# A helical minibinder against a carrier domain-containing protein

Target, a carrier domain-containing protein from Micromonosporaceae: MERAELRRRVATLIAQATDGAVPANAALAGAEPLHDLGLDSLGWLRLIDAVEAAHEVDLDLGGTDLRRITVEHIVDMLANPPQP

Starting binder, 94 residues: SDEIEEIIEIIIALIAVAEEQGEQLKEAMRRNGRRFRRLEKPLDKAARLQDELLDFLDDRGDDDDDPEEIEELIVEFLKIIIELRRALRRIRRQ

Predicted starting complex, target first:
């Protein structure tokens, strides 16, 4: 799957997880941490659940400060699936 | 104080999700008849973190509460909830 398409899918999932509070076009800009765009802990739970179900992966968030994660970090994880 | 009120709202929402998830996990376990030894430690940690967050709520953001410390607890709780949701999905696929 092309990286640009992964980014669009992740941005759509972000908009869905926040009921539009973080619109897909804001997420597509890709430079700001999702926390700064308004993704709170409940939104994170919904987003991670949706991404993992859609792509059948377990995202590796153990060593990462969620306040610093951007759309590009999520896309990187999907393009290079985490190793157990 | 406004920051504390936002943190309180997030904690309340996360605990509600964790409680609903716990009921769904119990139901999935009963339906499949499987024992959950691998889940005992994550479940115990989730219960301890929830108790810590409930203690914070009972104090209503005491003057000495450090928002960064509470946010770290929230993130830790979020990560354990995600781990348990992964387990729930795997059980349901069986």
């Amino acid at each position: 799957m092309e990286r640009a398409e992964l980014r669009r899918r992740v941005a759509t999932l972000i908009a869905q997880a926040t009921d539009g509070a973080v619109p897909a076009n804001a997420a597509l800009a890709g430079a700001e941490p999702l926390h700064d765009l308004g993704l709170d802990s409940l939104g994170w739970l919904r987003l991670i659940d949706a991404v993992e179900a859609a792509h059948e992966v377990d995202l590796d968030l153990g060593g990462t400060d969620l306040r610093r994660i951007t759309v590009e970090h999520i896309v990187d994880m999907l393009a290079n699936p985490p190793q157990p | 104080s406004d920051e504390i009120e936002e943190i309180i709202e997030i904690i309340i929402a996360l605990i509600a999700v964790a409680e609903e998830q716990g009921e769904q996990l119990k139901e999935a376990m009963r339906r499949n008849g499987r024992r959950f030894r691998r889940l005992e430690k994550p479940l115990d940690k989730a219960a301890r973190l929830q108790d810590e967050l409930l203690d914070f709520l009972d104090d209503r953001g005491d003057d000495d509460d450090d928002p960064e410390e509470i946010e770290e607890l929230i993130v830790e709780f979020l990560k354990i909830i995600i781990e348990l949701r992964r387990a729930l999905r795997r059980i349901r696929r069986q």

The target site has a hydrophobic centre formed by Leu42, Trp44, Leu45, Ile48, Leu61 and Leu66. An acidic patch of Asp49, Glu52, Asp58 and Asp60 borders it on one side, and His35, Asp40, Ser41 and Arg67 on another.

The starting binder engages mainly through helix 3. Its Leu78 and Ile81, with Val17 from helix 1, rest against target Leu45, and its Ile82 meets target Ile48. Binder Arg85, Arg86, Arg89 and Arg90 form salt bridges with the acidic patch.

Binding is judged from predicted complexes, so structures and outcomes alike are computed, not measured. Each variant is made from the incumbent, the best design so far, and compared with it.

## The helix 3 face

Variant 1 carries E71G, R85E and R86E, which probably leave the binder holding the target far less tightly, according to the prediction. In the incumbent, Glu71 pairs with target Arg67, Arg85 with target Asp49, and Arg86 with target Glu52 and Asp58. The variant has no reliable pose, plausibly because it removes these pairings and sets acids against acids. The starting design stays.

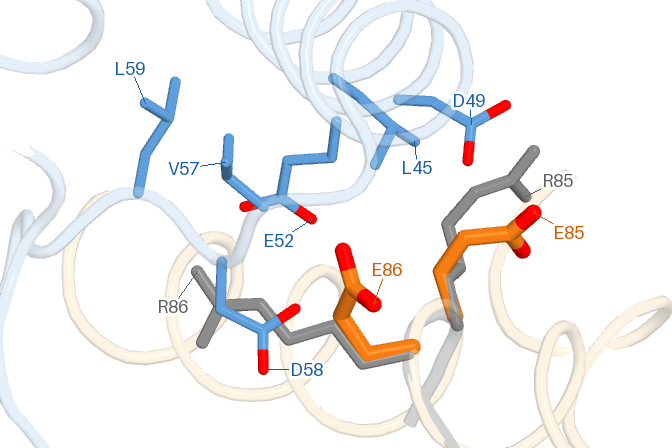
R85E and R86E, laid onto the earlier pose near target Asp49, Glu52 and Asp58, with old side chains gray, new ones orange and target residues blue. Dashes in these pictures mark polar contacts in a single prediction; the discussion ignores those that don't recur across predictions.

Variant 2, I74L with V75W, is predicted to strengthen binding and becomes the incumbent. Binder Val75 has no stable partner, whereas Trp75 lies against target Asp40, Ser41, Trp44, Leu66 and Arg67. Position 74 loses only a marginal contact, and binder Ile10, Glu72 and Leu78 now reach target Asp40, Arg67 and Trp44, respectively. The large indole may fill space that valine cannot, although the edits are not tested separately.

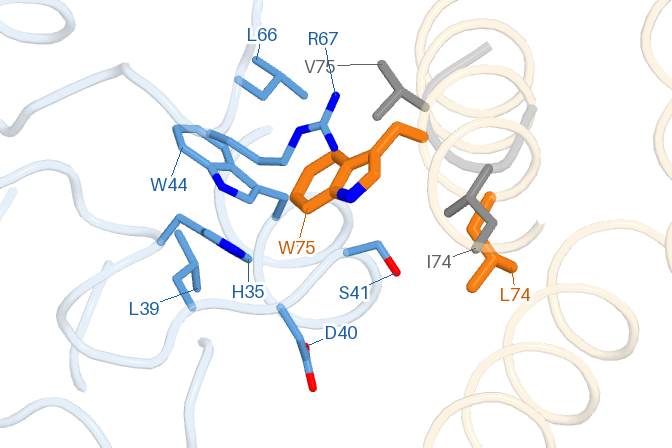
V75W and I74L, with target Asp40, Ser41, Trp44, Leu66 and Arg67.

For variant 3, the expectation is that V17A, I82L and R86N weaken binding. Binder Ala17 falls short of target Leu45, while Leu82 keeps the contact with target Ile48. Asn86 hydrogen-bonds to target Asp60, replacing the arginine's links to target Glu52, Asp58 and Leu59. Binder Arg85 also leaves target Leu45, so poorer burial of that leucine may contribute. The edits are dropped.

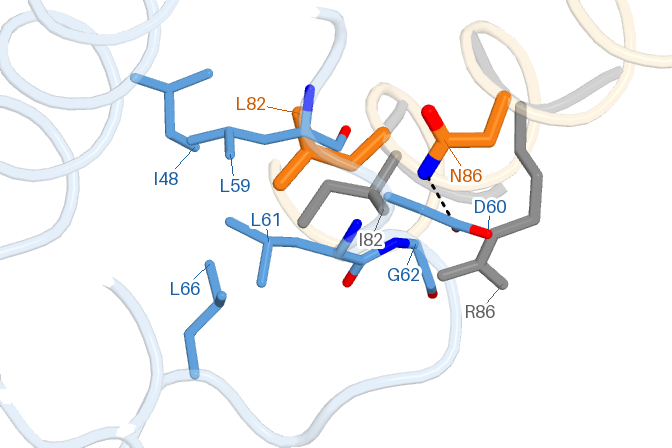
R86N and I82L near target Ile48 and Asp60, with the old binder laid onto the new pose.

In variant 4, L25A, E40Q and K79S probably impair modelled binding severely. Binder Leu25 in helix 1 and Glu40 in helix 2 make no lasting target contact, but Lys79 hydrogen-bonds to the backbone of target Thr64. Serine may be too short for that bond, or alanine may loosen the binder's fold. With no dependable pose the cause stays open, and the incumbent stands.

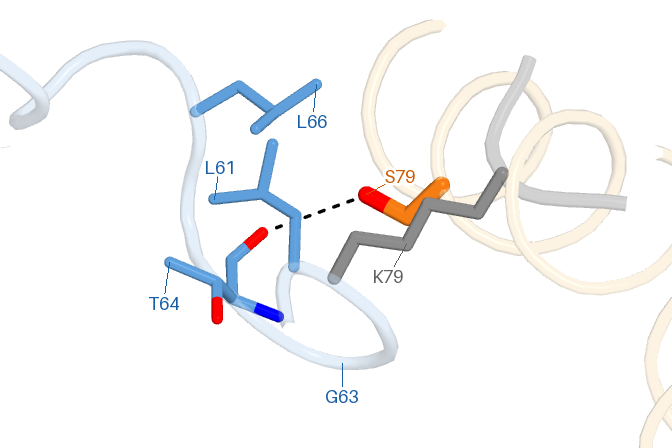
K79S, with target Leu61, Gly63, Thr64 and Leu66.

## Around the hydrophobic centre

Variant 5 combines I81V, I82K and R89N, which probably leave the binder much more loosely bound in the model. The incumbent's Ile81 and Ile82 cover target Leu45 and Ile48, and its Arg89 pairs with target Asp49 and Glu52. The variant cannot be placed with confidence and is discarded. A smaller hydrophobe, a charge facing nonpolar surface and lost salt bridges could each be costly.

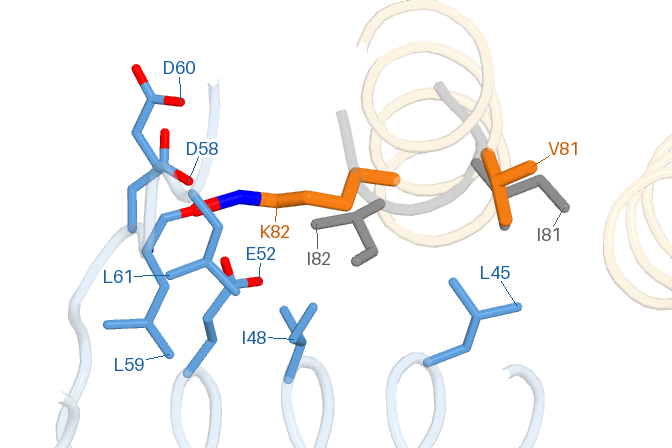
I82K and I81V, with target Leu45, Ile48 and Leu61.

Variant 6, with L78I, K79R and R93Q, is predicted to weaken binding greatly. Binder Leu78 nestles among target Ser41, Trp44, Leu45 and Leu66, Lys79 bonds to target Thr64, and Arg93 has no regular partner. Beta-branched isoleucine may fit that crowded spot poorly, but no trustworthy pose emerges to show it. The incumbent is unchanged.

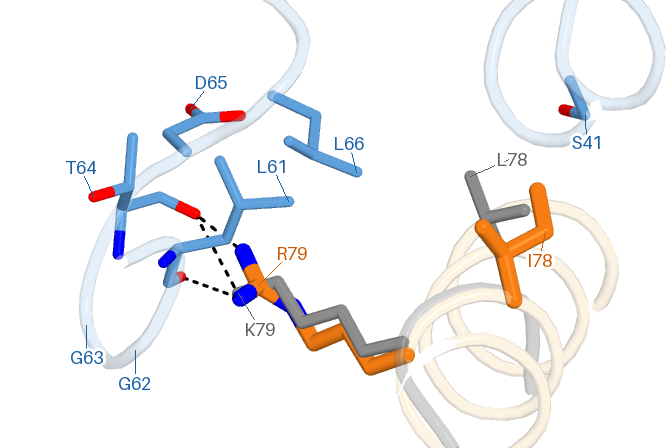
L78I and K79R, with target Ser41, Leu61, Thr64 and Leu66.

For variant 7, the expectation is that E40Q, I82L and R86N strengthen binding, and all are carried forward. Binder Gln40 stays off the interface, Leu82 keeps target Ile48, and Asn86 again trades the arginine's contacts for a hydrogen bond to target Asp60. Binder Ile10 gains target Leu42, and Arg89 settles against target Asp58. Variant 3 shares both helix 3 edits, so the difference lies in keeping Val17, adding Gln40, or both.

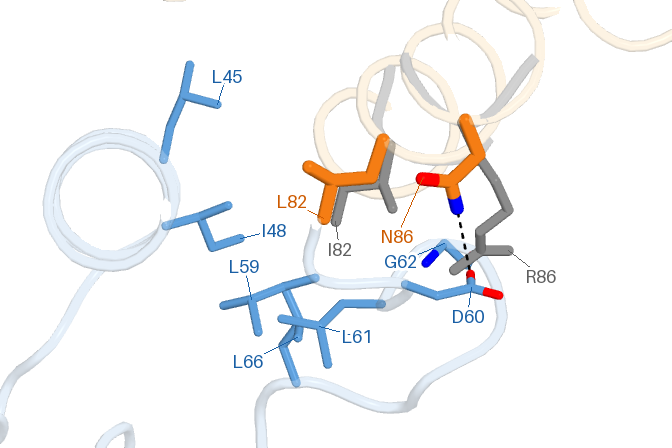
R86N and I82L near target Leu45, Ile48 and Asp60, with the old binder laid onto the new pose.

## The acidic patch

In variant 8, L14I and R85K probably impair computed binding sharply. Binder Ile14 in helix 1 keeps target Leu42 and adds Ser41, while Lys85 keeps the salt bridge to target Asp49 and adds Glu52. Binder Asn86 loses its hydrogen bond to target Asp60, but the contacts scarcely explain so large a decline. Neither edit is kept.

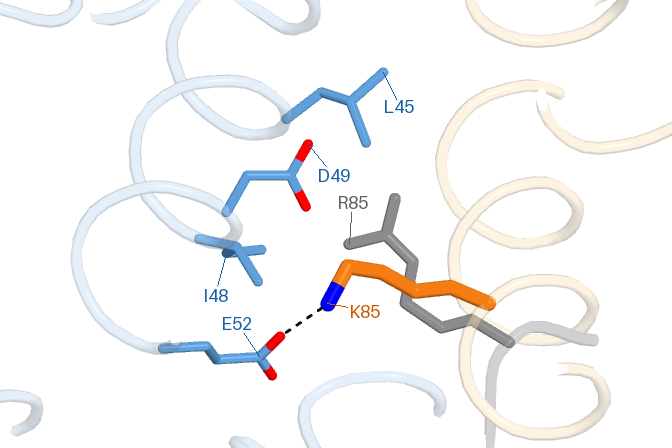
R85K, with target Leu45, Ile48, Asp49 and Glu52.

Variant 9 carries G61D, R85K and R89V, which are expected to leave the binder attached far less tightly. Binder Gly61 is a loop residue with no settled target contact, whereas Arg85 pairs with target Asp49 and Arg89 with target Glu52 and Asp58. Valine cannot form salt bridges, and an added aspartate may be unwelcome against an acidic target. The variant lacks a reliable pose and is set aside.

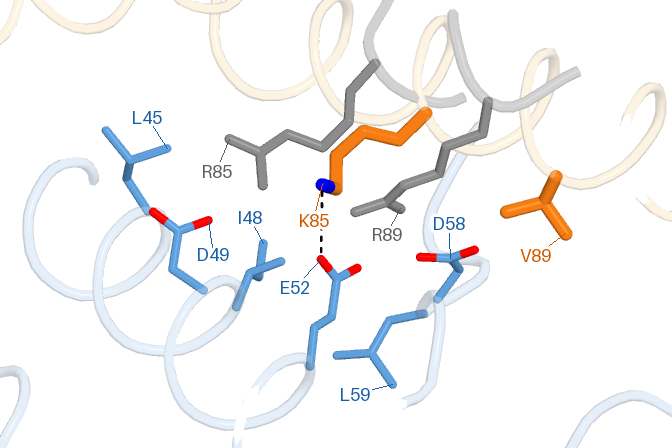
R85K and R89V, with target Asp49, Glu52 and Asp58.

Variant 10, D64P with R89V, is predicted to weaken binding greatly. Its placement is again uncertain, even with binder Arg85 intact. Losing Arg89's bridges to target Glu52 and Asp58 is a likely cause, though proline could also distort the binder's loop at position 64. Variant 7 remains the incumbent.

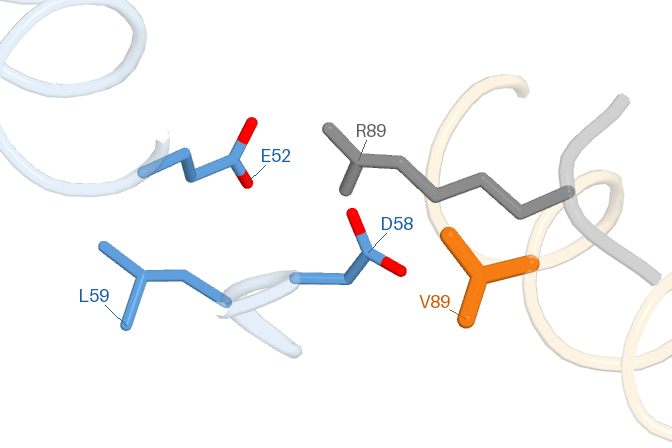
R89V, with target Glu52, Asp58 and Leu59.

## The target's His35 to Leu45 segment and Gly62 loop

For variant 11, the expectation is that W75Y and E83F weaken binding. Binder Tyr75 retains target His35, Trp44, Leu66 and Arg67 and hydrogen-bonds to His35 and the Leu39 backbone, but gives up the tryptophan's contacts with target Asp40 and Ser41. Binder Glu83 grazes target Gly62, while Phe83 finds no partner. The smaller ring at 75 or an exposed hydrophobe at 83 may outweigh the new bonds. The incumbent stays.

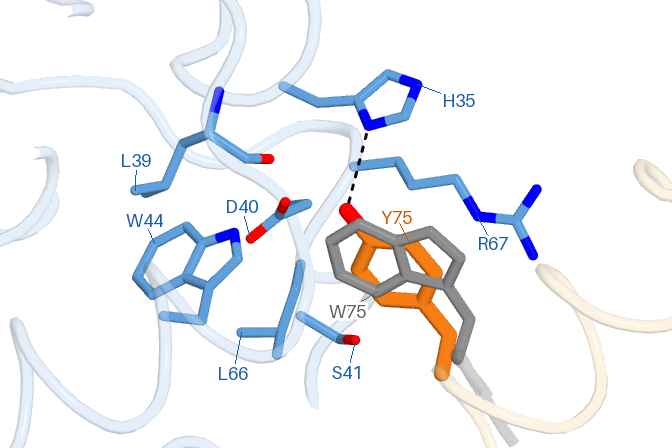
W75Y, with target His35, Leu39, Asp40, Ser41 and Trp44.

In variant 12, V17A, K41R and D63S probably impair predicted binding and are not retained. Binder positions 41, in helix 2, and 63, in a loop, make no consistent target contact before or after. Ala17 only brushes target Leu45, which valine covers. Together with variant 3, this suggests that valine's extra bulk matters, although V17A is never tested alone.

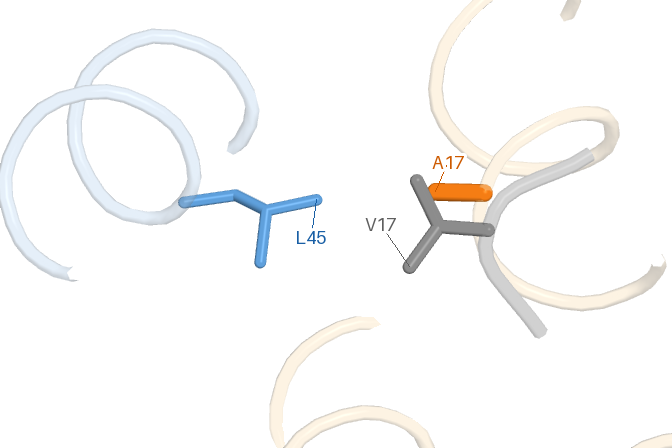
V17A, with target Leu45.

Variant 13 combines E6R, A13Q and E83Q, which probably leave the binder holding the target far more tightly in the model. It becomes the incumbent. In helix 1, Arg6 forms a salt bridge with target Asp40, where Glu6 offered only a like charge, and Gln13 keeps the alanine's contact with target Leu42. In helix 3, Gln83 turns a glancing contact with target Gly62 into a backbone hydrogen bond. The new bonds and the removal of negative charge may both help.

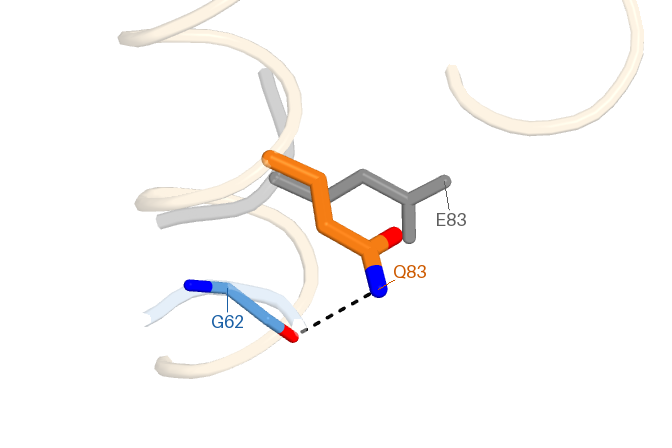
E83Q, with target Gly62.

## The centre and its charged borders

Variant 14, E72P with L82Y, is predicted to weaken binding greatly and is discarded. Binder Pro72 loses the glutamate's salt bridge to target Arg67 and may disturb helix 3. Tyr82 keeps the leucine's contacts with target Ile48 and Leu61, adds Leu45 and Leu66, and hydrogen-bonds to the target's Trp44 backbone. Either the proline outweighs these additions or the bulky ring has a cost of its own.

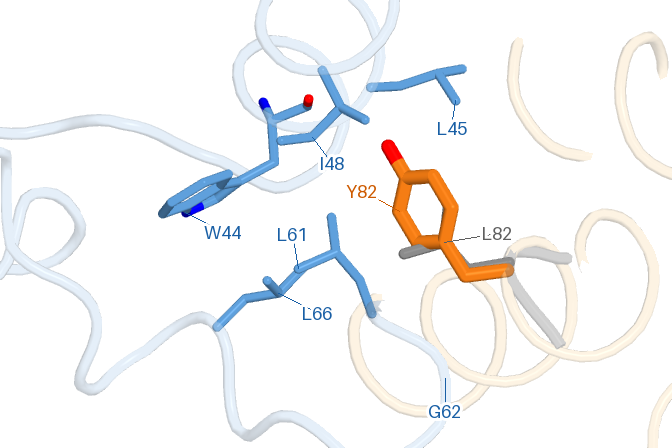
L82Y, with target Trp44, Leu45, Ile48, Leu61 and Leu66.

For variant 15, the expectation is that I10R, W75T and L82M weaken binding severely. The incumbent's Ile10 lies against target Asp40 and Leu42, its Trp75 spans the surface around target Trp44, and its Leu82 meets target Ile48 and Leu61. No credible pose remains, so the incumbent stands. Losing the indole is a plausible cause, but the other edits also alter nonpolar contacts.

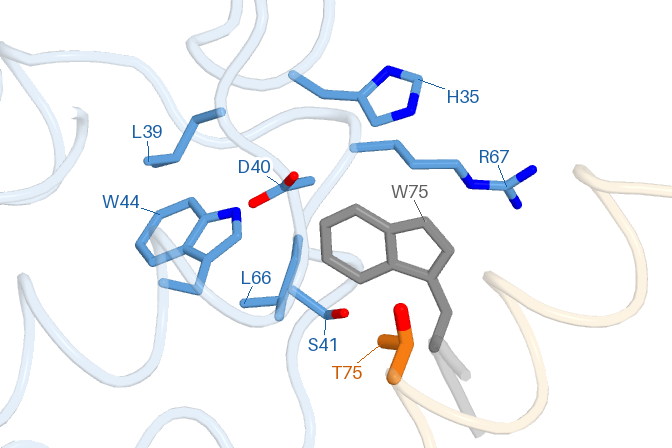
W75T, with target His35, Asp40, Trp44, Leu66 and Arg67.

In variant 16, L84A and R85K probably impair modelled binding sharply and are dropped. Binder position 84 has no steady partner in either form, and Lys85 again adds target Glu52 to the Asp49 bridge, so the contacts do not explain the result. Every variant containing R85K fares much worse, hinting that arginine's guanidinium supplies more than charge, but the edit never appears alone.

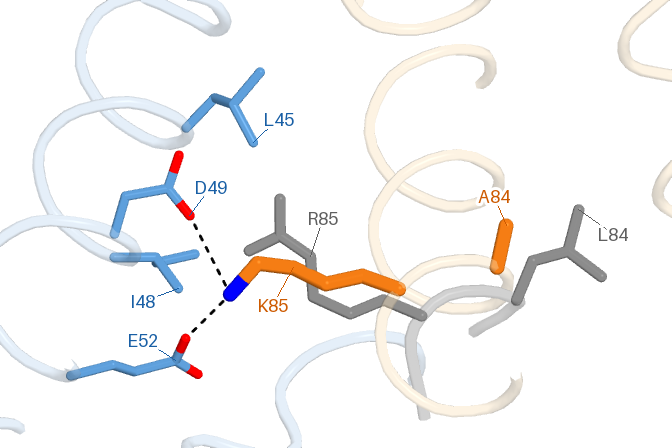
R85K and L84A, with target Leu45, Asp49 and Glu52.

Variant 17 carries I12E, L14I and R89V, which are expected to leave the binder bound far less tightly. Binder Glu12 stays off the interface, and Ile14 settles on target Ser41, which leucine only skims. Val89 still touches target Asp58 but loses the salt bridges to it and Glu52. Binder Arg6, Ile10 and Leu82 also lose target Asp40, Leu42 and Leu61, respectively, suggesting a wider loosening. The edits are not kept.

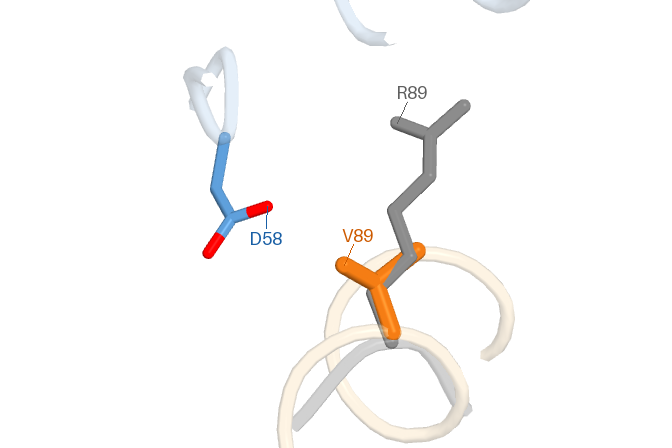
R89V near target Asp58, with the old binder laid onto the new pose.

## The whole interface

The best design is variant 13, predicted to bind far better than the start. It carries E6R, A13Q, E40Q, I74L, V75W, I82L, E83Q and R86N.

Final sequence: SDEIERIIEIIIQLIAVAEEQGEQLKEAMRRNGRRFRRLQKPLDKAARLQDELLDFLDDRGDDDDDPEEIEELLWEFLKIILQLRNALRRIRRQ

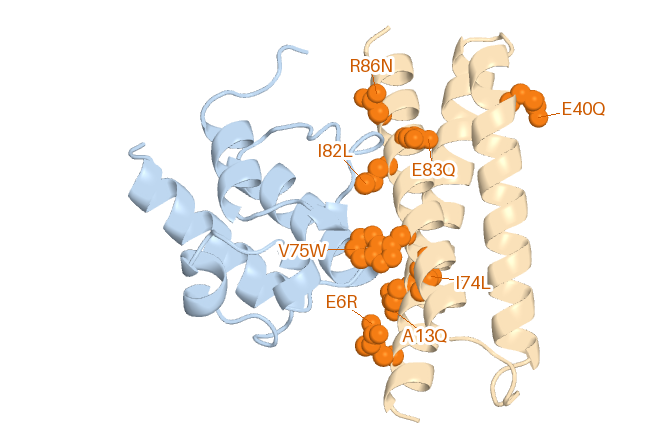
The final complex, with the target pale blue, the binder pale orange and side chains that differ from the start as orange spheres.

Because edits always come in groups, preferences at single positions are inferences. The predictions favor a nonpolar core on the binder: tryptophan at 75 beside target Trp44, leucine at 78 against target Leu45 and Leu66, and a medium aliphatic side chain such as leucine at 82 against target Ile48. Helix 1 extends this core with Ile10 on target Leu42 and Val17 on target Leu45.

Around the core, they favor complementary charges, with binder Arg6 facing target Asp40, Arg85 and Arg89 facing the acidic patch, and Glu72 facing target Arg67. Neutral amides at binder positions 83 and 86 suit the target loop bearing Asp60 and Gly62.

They disfavor designs that set acids against the acidic patch, replace binder Arg85 or Arg89, shrink Val17 or Trp75, put a charge at 82, or introduce proline into helix 3. Extra contacts alone do not ensure better predicted binding.